Mutating an antibody Fv against the alkaline shock family protein YloU

How can a binder cover a surface that is both oily and charged? On YloU, an alkaline shock family protein from Actinomycetes, the site spans helices and neighbouring loops where leucine, isoleucine and valine lie among arginines and glutamates. Burying nonpolar groups is generally favourable, but a charge stripped of water needs a partner, and an antibody must reconcile these demands within a small area.

The target sequence, possibly one domain of the protein: MTSAATELAGVTARPEATELPGATTIDERVVRRIAARAATEVAGVEPDVRVRAEVVGTGATLHVRLPVRYPSPVARVTDACRAHLIARTEALTGLTVPRVDIEVSAMVPEPPERRVR

The starting Fv: VH: QVQLKQSGPGLVQPSQSLSITCTVSGFSLSDYEMHWVRQSPGKGLEWLGVILEIGYALYNTPFTSRLSINKDNSKSQVFFKMNSLQSNDTAIYYCAREVLGHGIYFDYWGQGTLVTVSA VL: DILLTQSPVILSVSPGERVSFSCRASQSIGSSLHWYQQRTNGSPRLLIKYANQLESGIPSRFSGSGSGTDFTLSINSVESEDIADYYCQQSYRAPLTFGAGTKLELK

Modelled complex:
């Protein structure tokens, strides 16, 4: 079910250094990694983003556990995250992302500024 | 100073393989997606694929069966290999760096590798 | 696949004239359209990102406009160094695609 879904996007994924036999579909693990990286690019998102992906046909559904920096506006961060995850995933994979479910997993206080990253 | 320097052959016999190395400097290869694009008289600029910063490659579907993109972050090198070349594969092959952040567009390109597949 | 159609194939203008390059997408791509310059024997050079955002280091005589399906690159006063081919590229959905290009030549 999951592996058959990615063939139609005009893009085919293969792991680095390893050739998968008959691999003409996008691995759900790759979709998860693309989305997790994309989430960390959004202002107000803390590290340790967890993503699950389900690929069905040419579509992908994402389920995201999103740690958010306190006191960032949660609605703004989650809206930006949803938009960016959809845009990034669709642009790289050619899949459509009709659904992104976001759960705020933590509100993380910003550490003292002395060593800010 | 960002630089992408390509190696590779100029002349390839039909059915043989093409290998190009793109050596990068001025940035960490572990932080960026690297793309391959070729330019031919018949099809113009054509996107071939990408190697993601995490080391996983995505290919334009027509090339999936014969194209392999790999990298070595410690050597700052991206490797392009394409098998079973035919005359319509004659093109200039480029590596290109995807910008950080939002969007997929290429701020730096290699100098290109002209590949001619003899008839 | 999203097709990008560039017109005209060749633009011939005199130095100092304004010139415009057209790129039309086969479906709406929002603002996910980027422009490149390629001089003879050179590699593509990014000019405009996201339809209208000038890349750092690119002269201000270059500008971009459009959204959806119709996009325009403009040079408000052409200089001799602008002789090149110009390409559009979409990043709305893979596979990434390019237009066939417009050649700019001076009269």
């Amino acid at each position: 079910m999951t592996s058959a879904a990615t063939e139609l996007a005009g893009v085919t994924a293969r792991p680095e250094a390893t050739e998968l036999p008959g691999a003409t579909t996008i691995d759900e693990r790759v979709v998860r990694r693309i989305a997790a990286r994309a989430a960390t690019e959004v202002a107000g998102v803390e590290p340790d983003v967890r993503v699950r992906a389900e690929v069905v046909g040419t579509g992908a559904t994402l389920h995201v556990r999103l740690p958010v920096r306190y006191p960032s506006p949660v609605a703004r961060v989650t809206d930006a995250c949803r938009a960016h995850l959809i845009a990034r995933t669709e642009a790289l994979t050619g899949l459509t992302v009709p659904r992104v479910d976001i759960e705020v997993s933590a509100m993380v206080p910003e550490p003292p500024e002395r060593r800010v990253r | 100073q960002v630089q992408l320097k390509q190696s590779g052959p100029g002349l390839v016999q039909p059915s043989q393989s093409l290998s190009i190395t793109c050596t990068v400097s001025g940035f960490s290869l572990s932080d960026y997606e690297m793309h391959w694009v070729r330019q031919s008289p018949g099809k113009g600029l054509e996107w071939l694929g990408v190697i993601l910063e995490i080391g996983y490659a995505l290919y334009n579907t027509p090339f999936t069966s014969r194209l392999s993109i790999n990298k070595d972050n410690s050597k700052s090198q991206v490797f392009f290999k394409m098998n079973s070349l035919q005359s319509n594969d004659t093109a200039i092959y480029y590596c290109a760096r995807e910008v950080l952040g939002h969007g997929i567009y290429f701020d730096y390109w290699g100098q290109g590798t002209l590949v001619t597949v003899s008839a | 696949d999203i097709l990008l159609t560039q017109s005209p194939v060749i633009l011939s203008v005199s130095p100092g004239e304004r010139v415009s390059f057209s790129c039309r997408a086969s479906q709406s791509i929002g603002s996910s359209l980027h422009w490149y310059q390629q001089r003879t024997n050179g590699s593509p050079r990014l000019l405009i990102k996201y339809a209208n955002q000038l890349e750092s280091g690119i002269p201000s005589r270059f500008s971009g406009s459009g959204s959806g399906t119709d996009f325009t690159l403009s040079i408000n006063s052409v200089e001799s160094e602008d002789i090149a081919d110009y390409y559009c590229q979409q990043s709305y959905r893979a596979p990434l695609t390019f237009g066939a290009g417009t050649k700019l030549e001076l009269k």

Every structure and binding outcome here comes from computation, and none has been measured. HC and LC mark residues of the antibody's heavy and light chains, numbered sequentially along each chain and not by an antibody scheme. Each design is built on, and compared with, the working design, meaning the best so far.

Design 1. HC Leu100→Lys changes a residue in CDR-H3, the third heavy-chain binding loop, that only grazes target Arg37. The mutation comes out ahead in the prediction and enters the working design. Lysine also just brushes Arg37, and their like charges offer no attraction, so the contacts do not explain the gain.

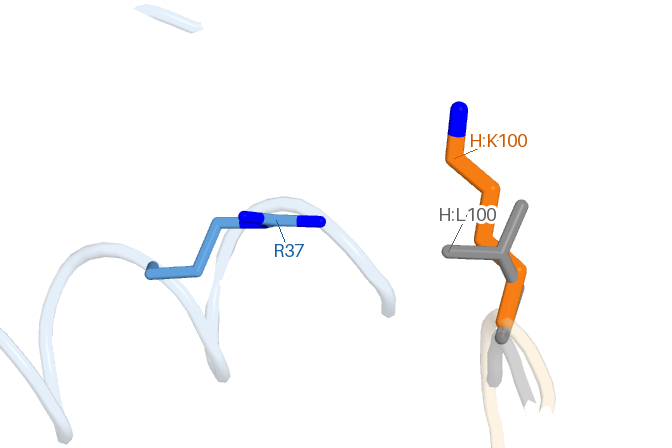
HC Leu100→Lys beside target Arg37, with the old side chain gray, the new one orange and target residues blue. Here and below, any dashes link polar atoms that lie close in one sampled model; only those that persist from model to model count as bonds in the text.

Design 2. LC Ala94→Gly removes a methyl group in CDR-L3, where alanine rests against target Leu92 and forms a backbone-to-backbone hydrogen bond with target Ala91. This is expected to help, and it is carried forward. The pose shifts, and the glycine backbone bonds to both Glu90 and Ala91 of the target. Having no side chain probably lets the loop settle closer to the helix end.

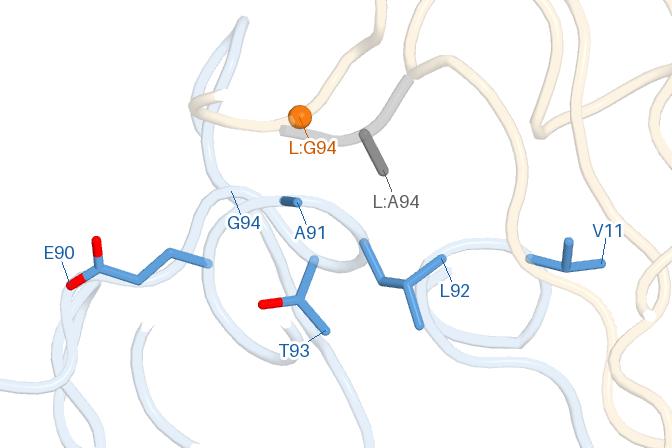
LC Ala94→Gly with target Val11 and the stretch from Glu90 to Gly94.

Design 3. HC Tyr56→His + HC Glu98→Gln alters two loops. The CDR-H2 tyrosine lies against target Val30 and Arg33 and hydrogen-bonds to the latter, while the CDR-H3 glutamate forms a salt bridge with target Arg88. The pair comes out behind in the prediction and is dropped. Histidine keeps only Val30, and neutral glutamine scarcely reaches Arg88 or Leu92. In the shifted pose, the HC Gly101 backbone bonds to Arg88, but HC Leu52 leaves target Leu92. Weaker engagement of either arginine could be responsible.

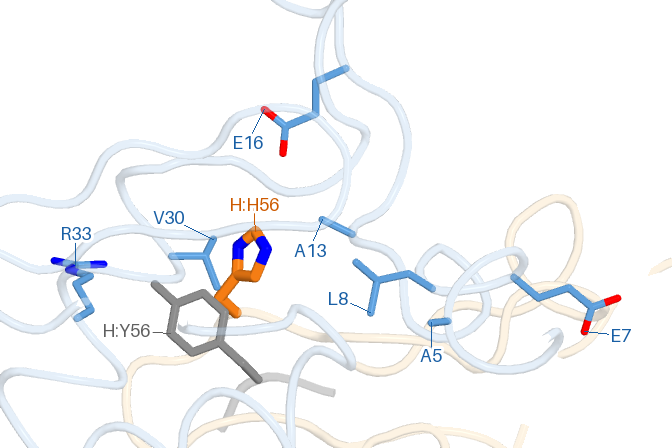
HC Tyr56→His with target residues including Val30 and Arg33.

Design 4. HC Leu52→Gln puts an amide in place of a CDR-H2 leucine nestled against target Ile34 and Leu92. The variant falls far behind in the prediction and is discarded. No reliable bound arrangement emerges, so its contacts cannot be read. A likely cause is that glutamine gives up hydrogen bonds to water and finds no replacement on these hydrocarbon side chains.

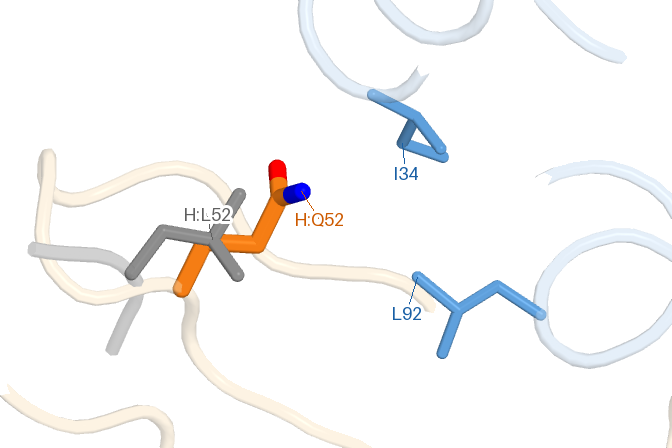
HC Leu52→Gln with target Ile34 and Leu92.

Design 5. HC Asp31→Tyr + HC Tyr56→Arg replaces a CDR-H1 aspartate with no persistent target contact, along with the tyrosine on target Val30 and Arg33. The combination is expected to hurt badly, and the working design stands. The model cannot place the antibody with confidence. Repulsion between the new arginine and target Arg29 and Arg33 is plausible, although the bulky new tyrosine may also contribute.

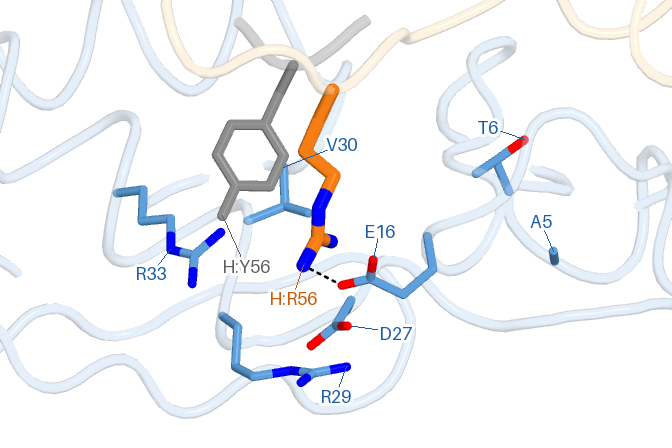
HC Tyr56→Arg with target residues including Arg29, Val30 and Arg33.

Design 6. HC Tyr56→Thr + HC Glu98→Asp shortens both the residue on target Val30 and Arg33 and the salt-bridge partner of target Arg88. The prediction puts it behind, so neither mutation stays. Threonine touches only Val30, while aspartate preserves the bridge. As the pose moves, the HC Gly103 backbone bonds to Arg88, but HC His102 loses its hydrogen bond and packing with target His84. Keeping a charge pair may not suffice if neighbouring contacts are lost.

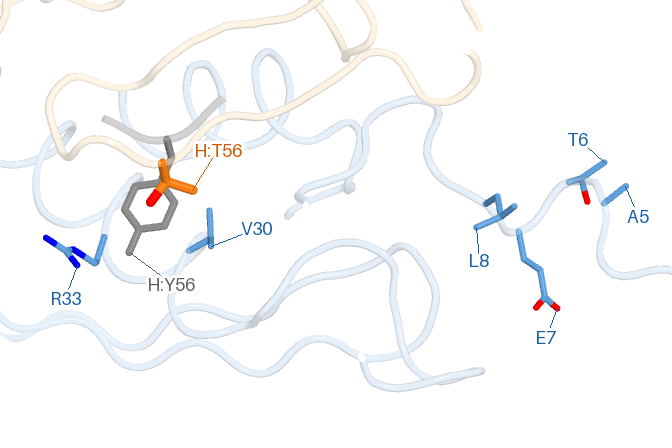
HC Tyr56→Thr with target residues including Val30 and Arg33.

Design 7. LC Arg93→Ala truncates a CDR-L3 residue that forms a salt bridge with target Glu90 and leans on target Gly94. It comes out far behind in the prediction and is set aside. The complex has no dependable pose. Alanine supplies neither the charge nor the reach of arginine, which suggests that this side chain anchors the light chain.

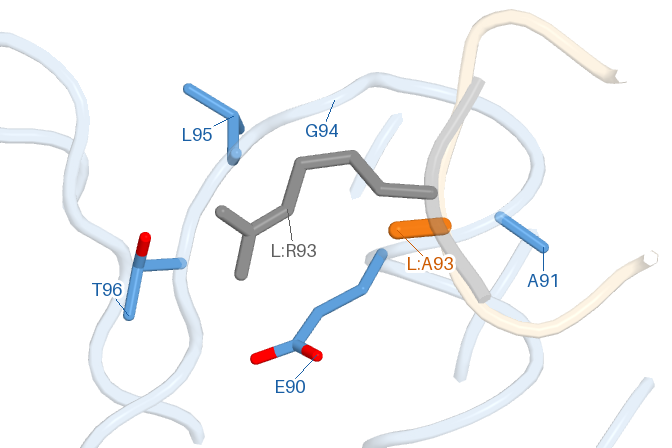
LC Arg93→Ala with target Glu90, Ala91, Gly94, Leu95 and Thr96.

Design 8. HC Glu33→Trp + HC Ile54→Tyr introduces aromatic rings in place of a CDR-H1 salt bridge to target Arg88 and a CDR-H2 contact with target Arg33. Together they are expected to hurt and are not kept. Tryptophan lies against target Ile34, Arg37 and Leu92, and tyrosine stays on Arg33. The shifted pose adds contacts, including HC Val50 on Leu92, but HC Leu52 loses Leu92 and HC Tyr56 loses its bond to Arg33. The extra packing may not repay the missing salt bridge, though neither mutation is tested alone.

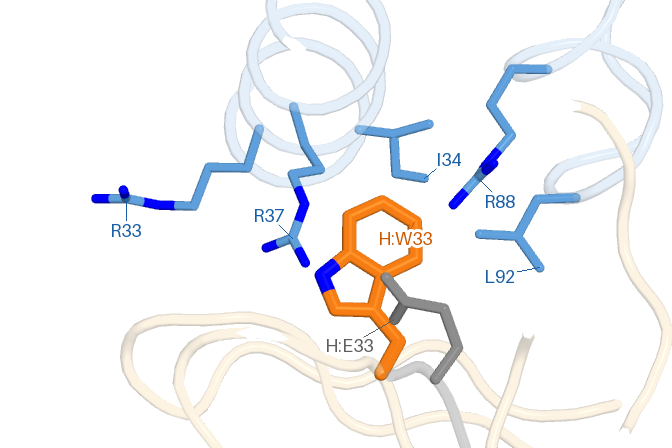
HC Glu33→Trp with target Arg33, Ile34, Arg37, Arg88 and Leu92.

Design 9. HC Lys100→Glu + LC Tyr92→Met changes a lysine that now has no lasting target contact and a CDR-L3 tyrosine that skims target Glu90 and Ala91. This design trails in the prediction and is left behind. Both replacements are as peripheral as the originals. The pose shifts, adding heavy-chain contacts with target Val11, Arg14 and Pro15 and breaking the HC Tyr56 bond to target Arg33. These changes give no clear explanation.

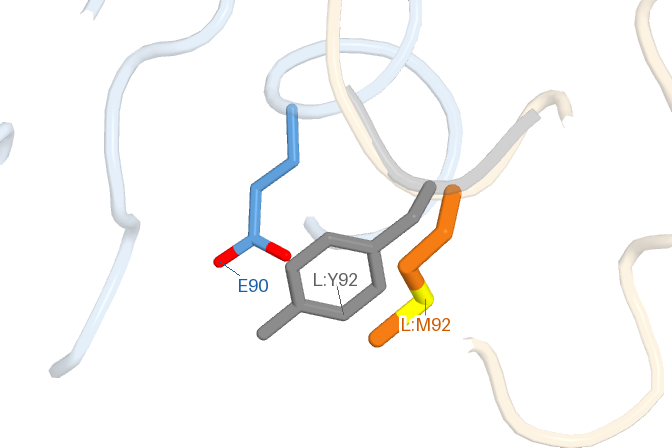
LC Tyr92→Met beside target Glu90.

Design 10. HC Gly55→Arg adds a long, charged side chain at a CDR-H2 position that does not consistently touch the target. The prediction is about level, and the working design retains glycine. Arginine finds no steady partner either. The pose shifts and HC Tyr56 loses its hydrogen bond to target Arg33, suggesting that this bond is not essential.

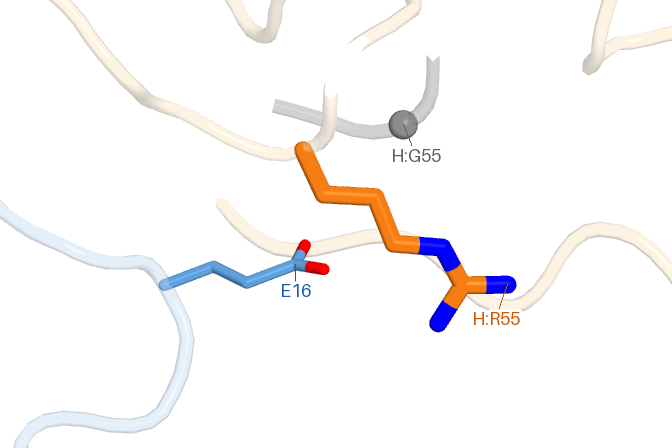
HC Gly55→Arg with target Glu16.

Design 11. HC Glu53→Thr + HC Gly103→Asp replaces a CDR-H2 glutamate that packs and forms a salt bridge with target Arg37, plus a CDR-H3 glycine at the fringe of target Arg88. Predicted binding is essentially unchanged, and neither is adopted. Threonine hydrogen-bonds to Arg37, while aspartate makes no stable contact. The shifted pose gains packing on target Val11, Pro15 and Ile34 but loses the HC Tyr56 bond to target Arg33. Gains and losses may simply balance.

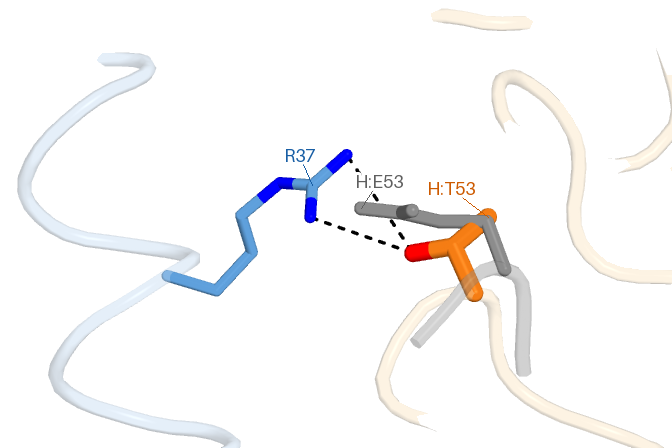
HC Glu53→Thr beside target Arg37, with the old binder laid onto the new pose.

Design 12. LC Ser91→Trp greatly enlarges a CDR-L3 residue that lightly touches target Ala91. The mutation is expected to hurt severely and is rejected. No convincing complex is predicted. The indole ring probably crowds the helix or the antibody's own loops, since a light contact need not mean there is room to spare.

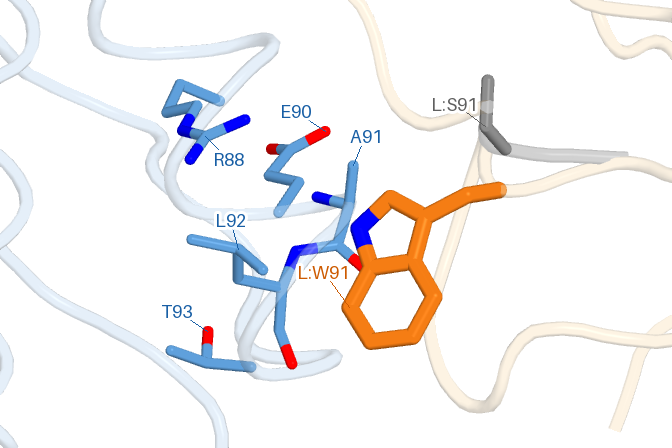
LC Ser91→Trp laid onto the earlier design's pose, with target Arg88 and Glu90 to Thr93.

Design 13. LC Gly94→Glu adds an acidic side chain where the backbone bonds to target Glu90 and Ala91. The prediction places it far behind, so glycine stays. The variant yields no trustworthy pose. A side chain here probably obstructs the close backbone approach, and a negative charge near Glu90 could add repulsion.

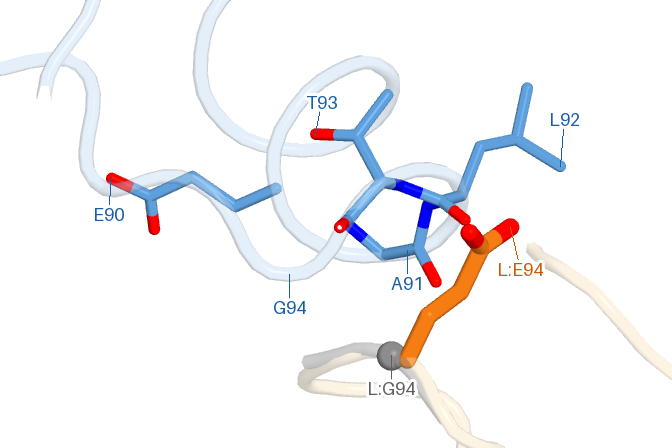
LC Gly94→Glu laid onto the earlier design's pose, with target Glu90 to Gly94.

Design 14. HC Leu58→Thr puts a shorter, more polar residue at a CDR-H2 position resting on target Leu92. A large loss is predicted, and leucine is retained. The antibody's placement becomes uncertain. Threonine likely leaves Leu92 poorly covered and brings a hydroxyl into nonpolar surroundings.

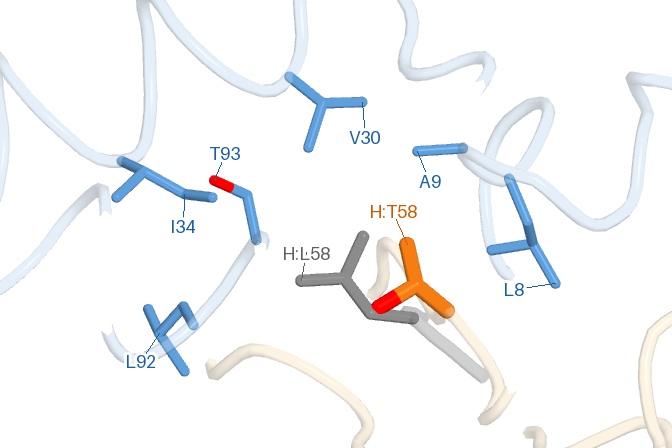
HC Leu58→Thr laid onto the earlier design's pose, with target residues including Val30, Ile34 and Leu92.

Design 15. HC Ile54→Phe + HC Tyr56→Asp changes two CDR-H2 residues that lie against target Arg33, the tyrosine also bonding to it and touching target Val30. The pair comes out ahead in the prediction and joins the working design. In the adjusted pose, phenylalanine packs on target Arg33 and Ile34 and makes a backbone hydrogen bond to Arg33. Aspartate keeps Val30 and forms salt bridges with target Arg29 and Arg33. Charge matching would fit the poorer designs with histidine, arginine or threonine at HC 56, but every such design has a second mutation, so credit here belongs to the pair.

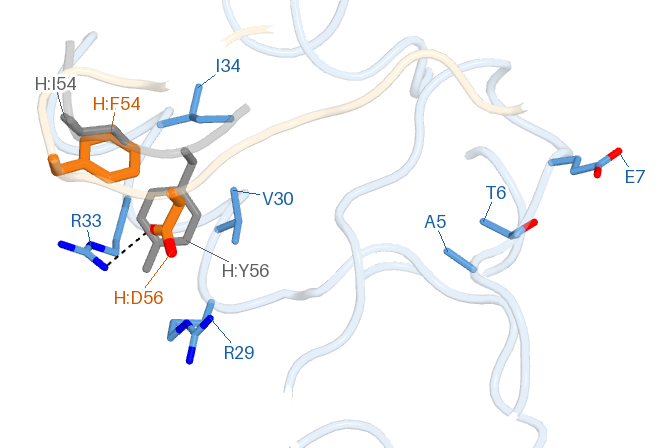
HC Ile54→Phe + HC Tyr56→Asp with target residues including Arg29, Val30, Arg33 and Ile34.

Design 16. HC Ile104→Val trims one carbon from a CDR-H3 residue seated on target Ala91 and Leu92. The prediction shows little difference, and isoleucine remains. Valine holds the same contacts, although HC Leu52 slips off target Leu92. Either branched, nonpolar side chain appears adequate here.

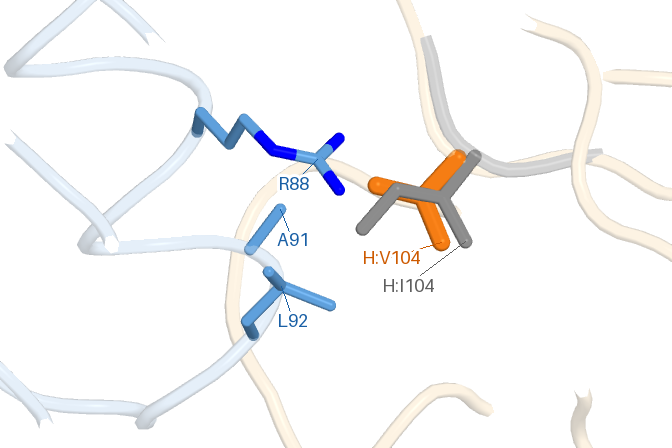
HC Ile104→Val with target Arg88, Ala91 and Leu92.

Design 17. LC Gly94→Asn places a neutral amide at the position whose backbone bonds to target Glu90 and Ala91. It lands far behind in the prediction and is not carried forward. In a shifted pose, asparagine keeps the Ala91 bond, bonds to the target Leu92 backbone and packs on Leu92 and Thr93, but the Glu90 bond is gone. Since alanine, glutamate and asparagine all trail glycine, the likely requirement is small size or backbone freedom.

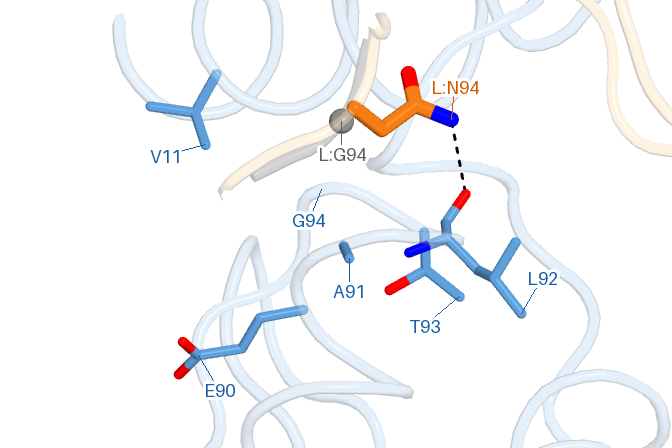
LC Gly94→Asn with target Val11 and Glu90 to Gly94.

The best overall is design 15, which carries HC Ile54→Phe + HC Tyr56→Asp + HC Leu100→Lys + LC Ala94→Gly. It is far ahead of the starting Fv in the prediction, with a confidently modelled interface.

Its sequence: VH: QVQLKQSGPGLVQPSQSLSITCTVSGFSLSDYEMHWVRQSPGKGLEWLGVILEFGDALYNTPFTSRLSINKDNSKSQVFFKMNSLQSNDTAIYYCAREVKGHGIYFDYWGQGTLVTVSA VL: DILLTQSPVILSVSPGERVSFSCRASQSIGSSLHWYQQRTNGSPRLLIKYANQLESGIPSRFSGSGSGTDFTLSINSVESEDIADYYCQQSYRGPLTFGAGTKLELK

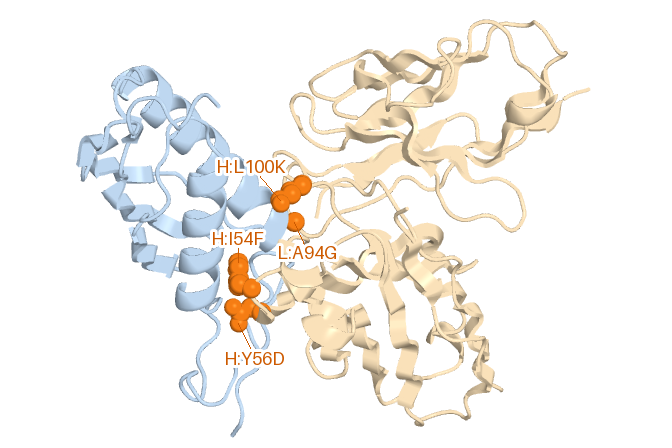
The final complex, with the target pale blue, the binder pale orange and side chains that differ from the start shown as orange spheres.

For this target, the predictions favor a nonpolar centre bordered by complementary charges. HC Leu52 and HC Leu58 cover target Leu92, with the former also reaching Ile34, while isoleucine or valine at HC 104 covers target Ala91 and Leu92. The target's arginines meet acids: HC Glu33 and HC Glu98 at Arg88, HC Glu53 at Arg37, and HC Asp56 at Arg29 and Arg33, supported by HC Phe54. The Arg37 bridge appears replaceable by a hydrogen bond in at least one combination. HC His102 engages target His84, while the preference for lysine over leucine at HC 100 remains unexplained.

On the light chain, the predictions favor arginine at LC 93 for target Glu90 and glycine at LC 94 for backbone bonding at the helix end. They argue against polar replacements for the central leucines, a bulky ring at LC 91, a side chain at LC 94 and, less certainly, positive charge at HC 56 or removal of the acids facing target Arg88.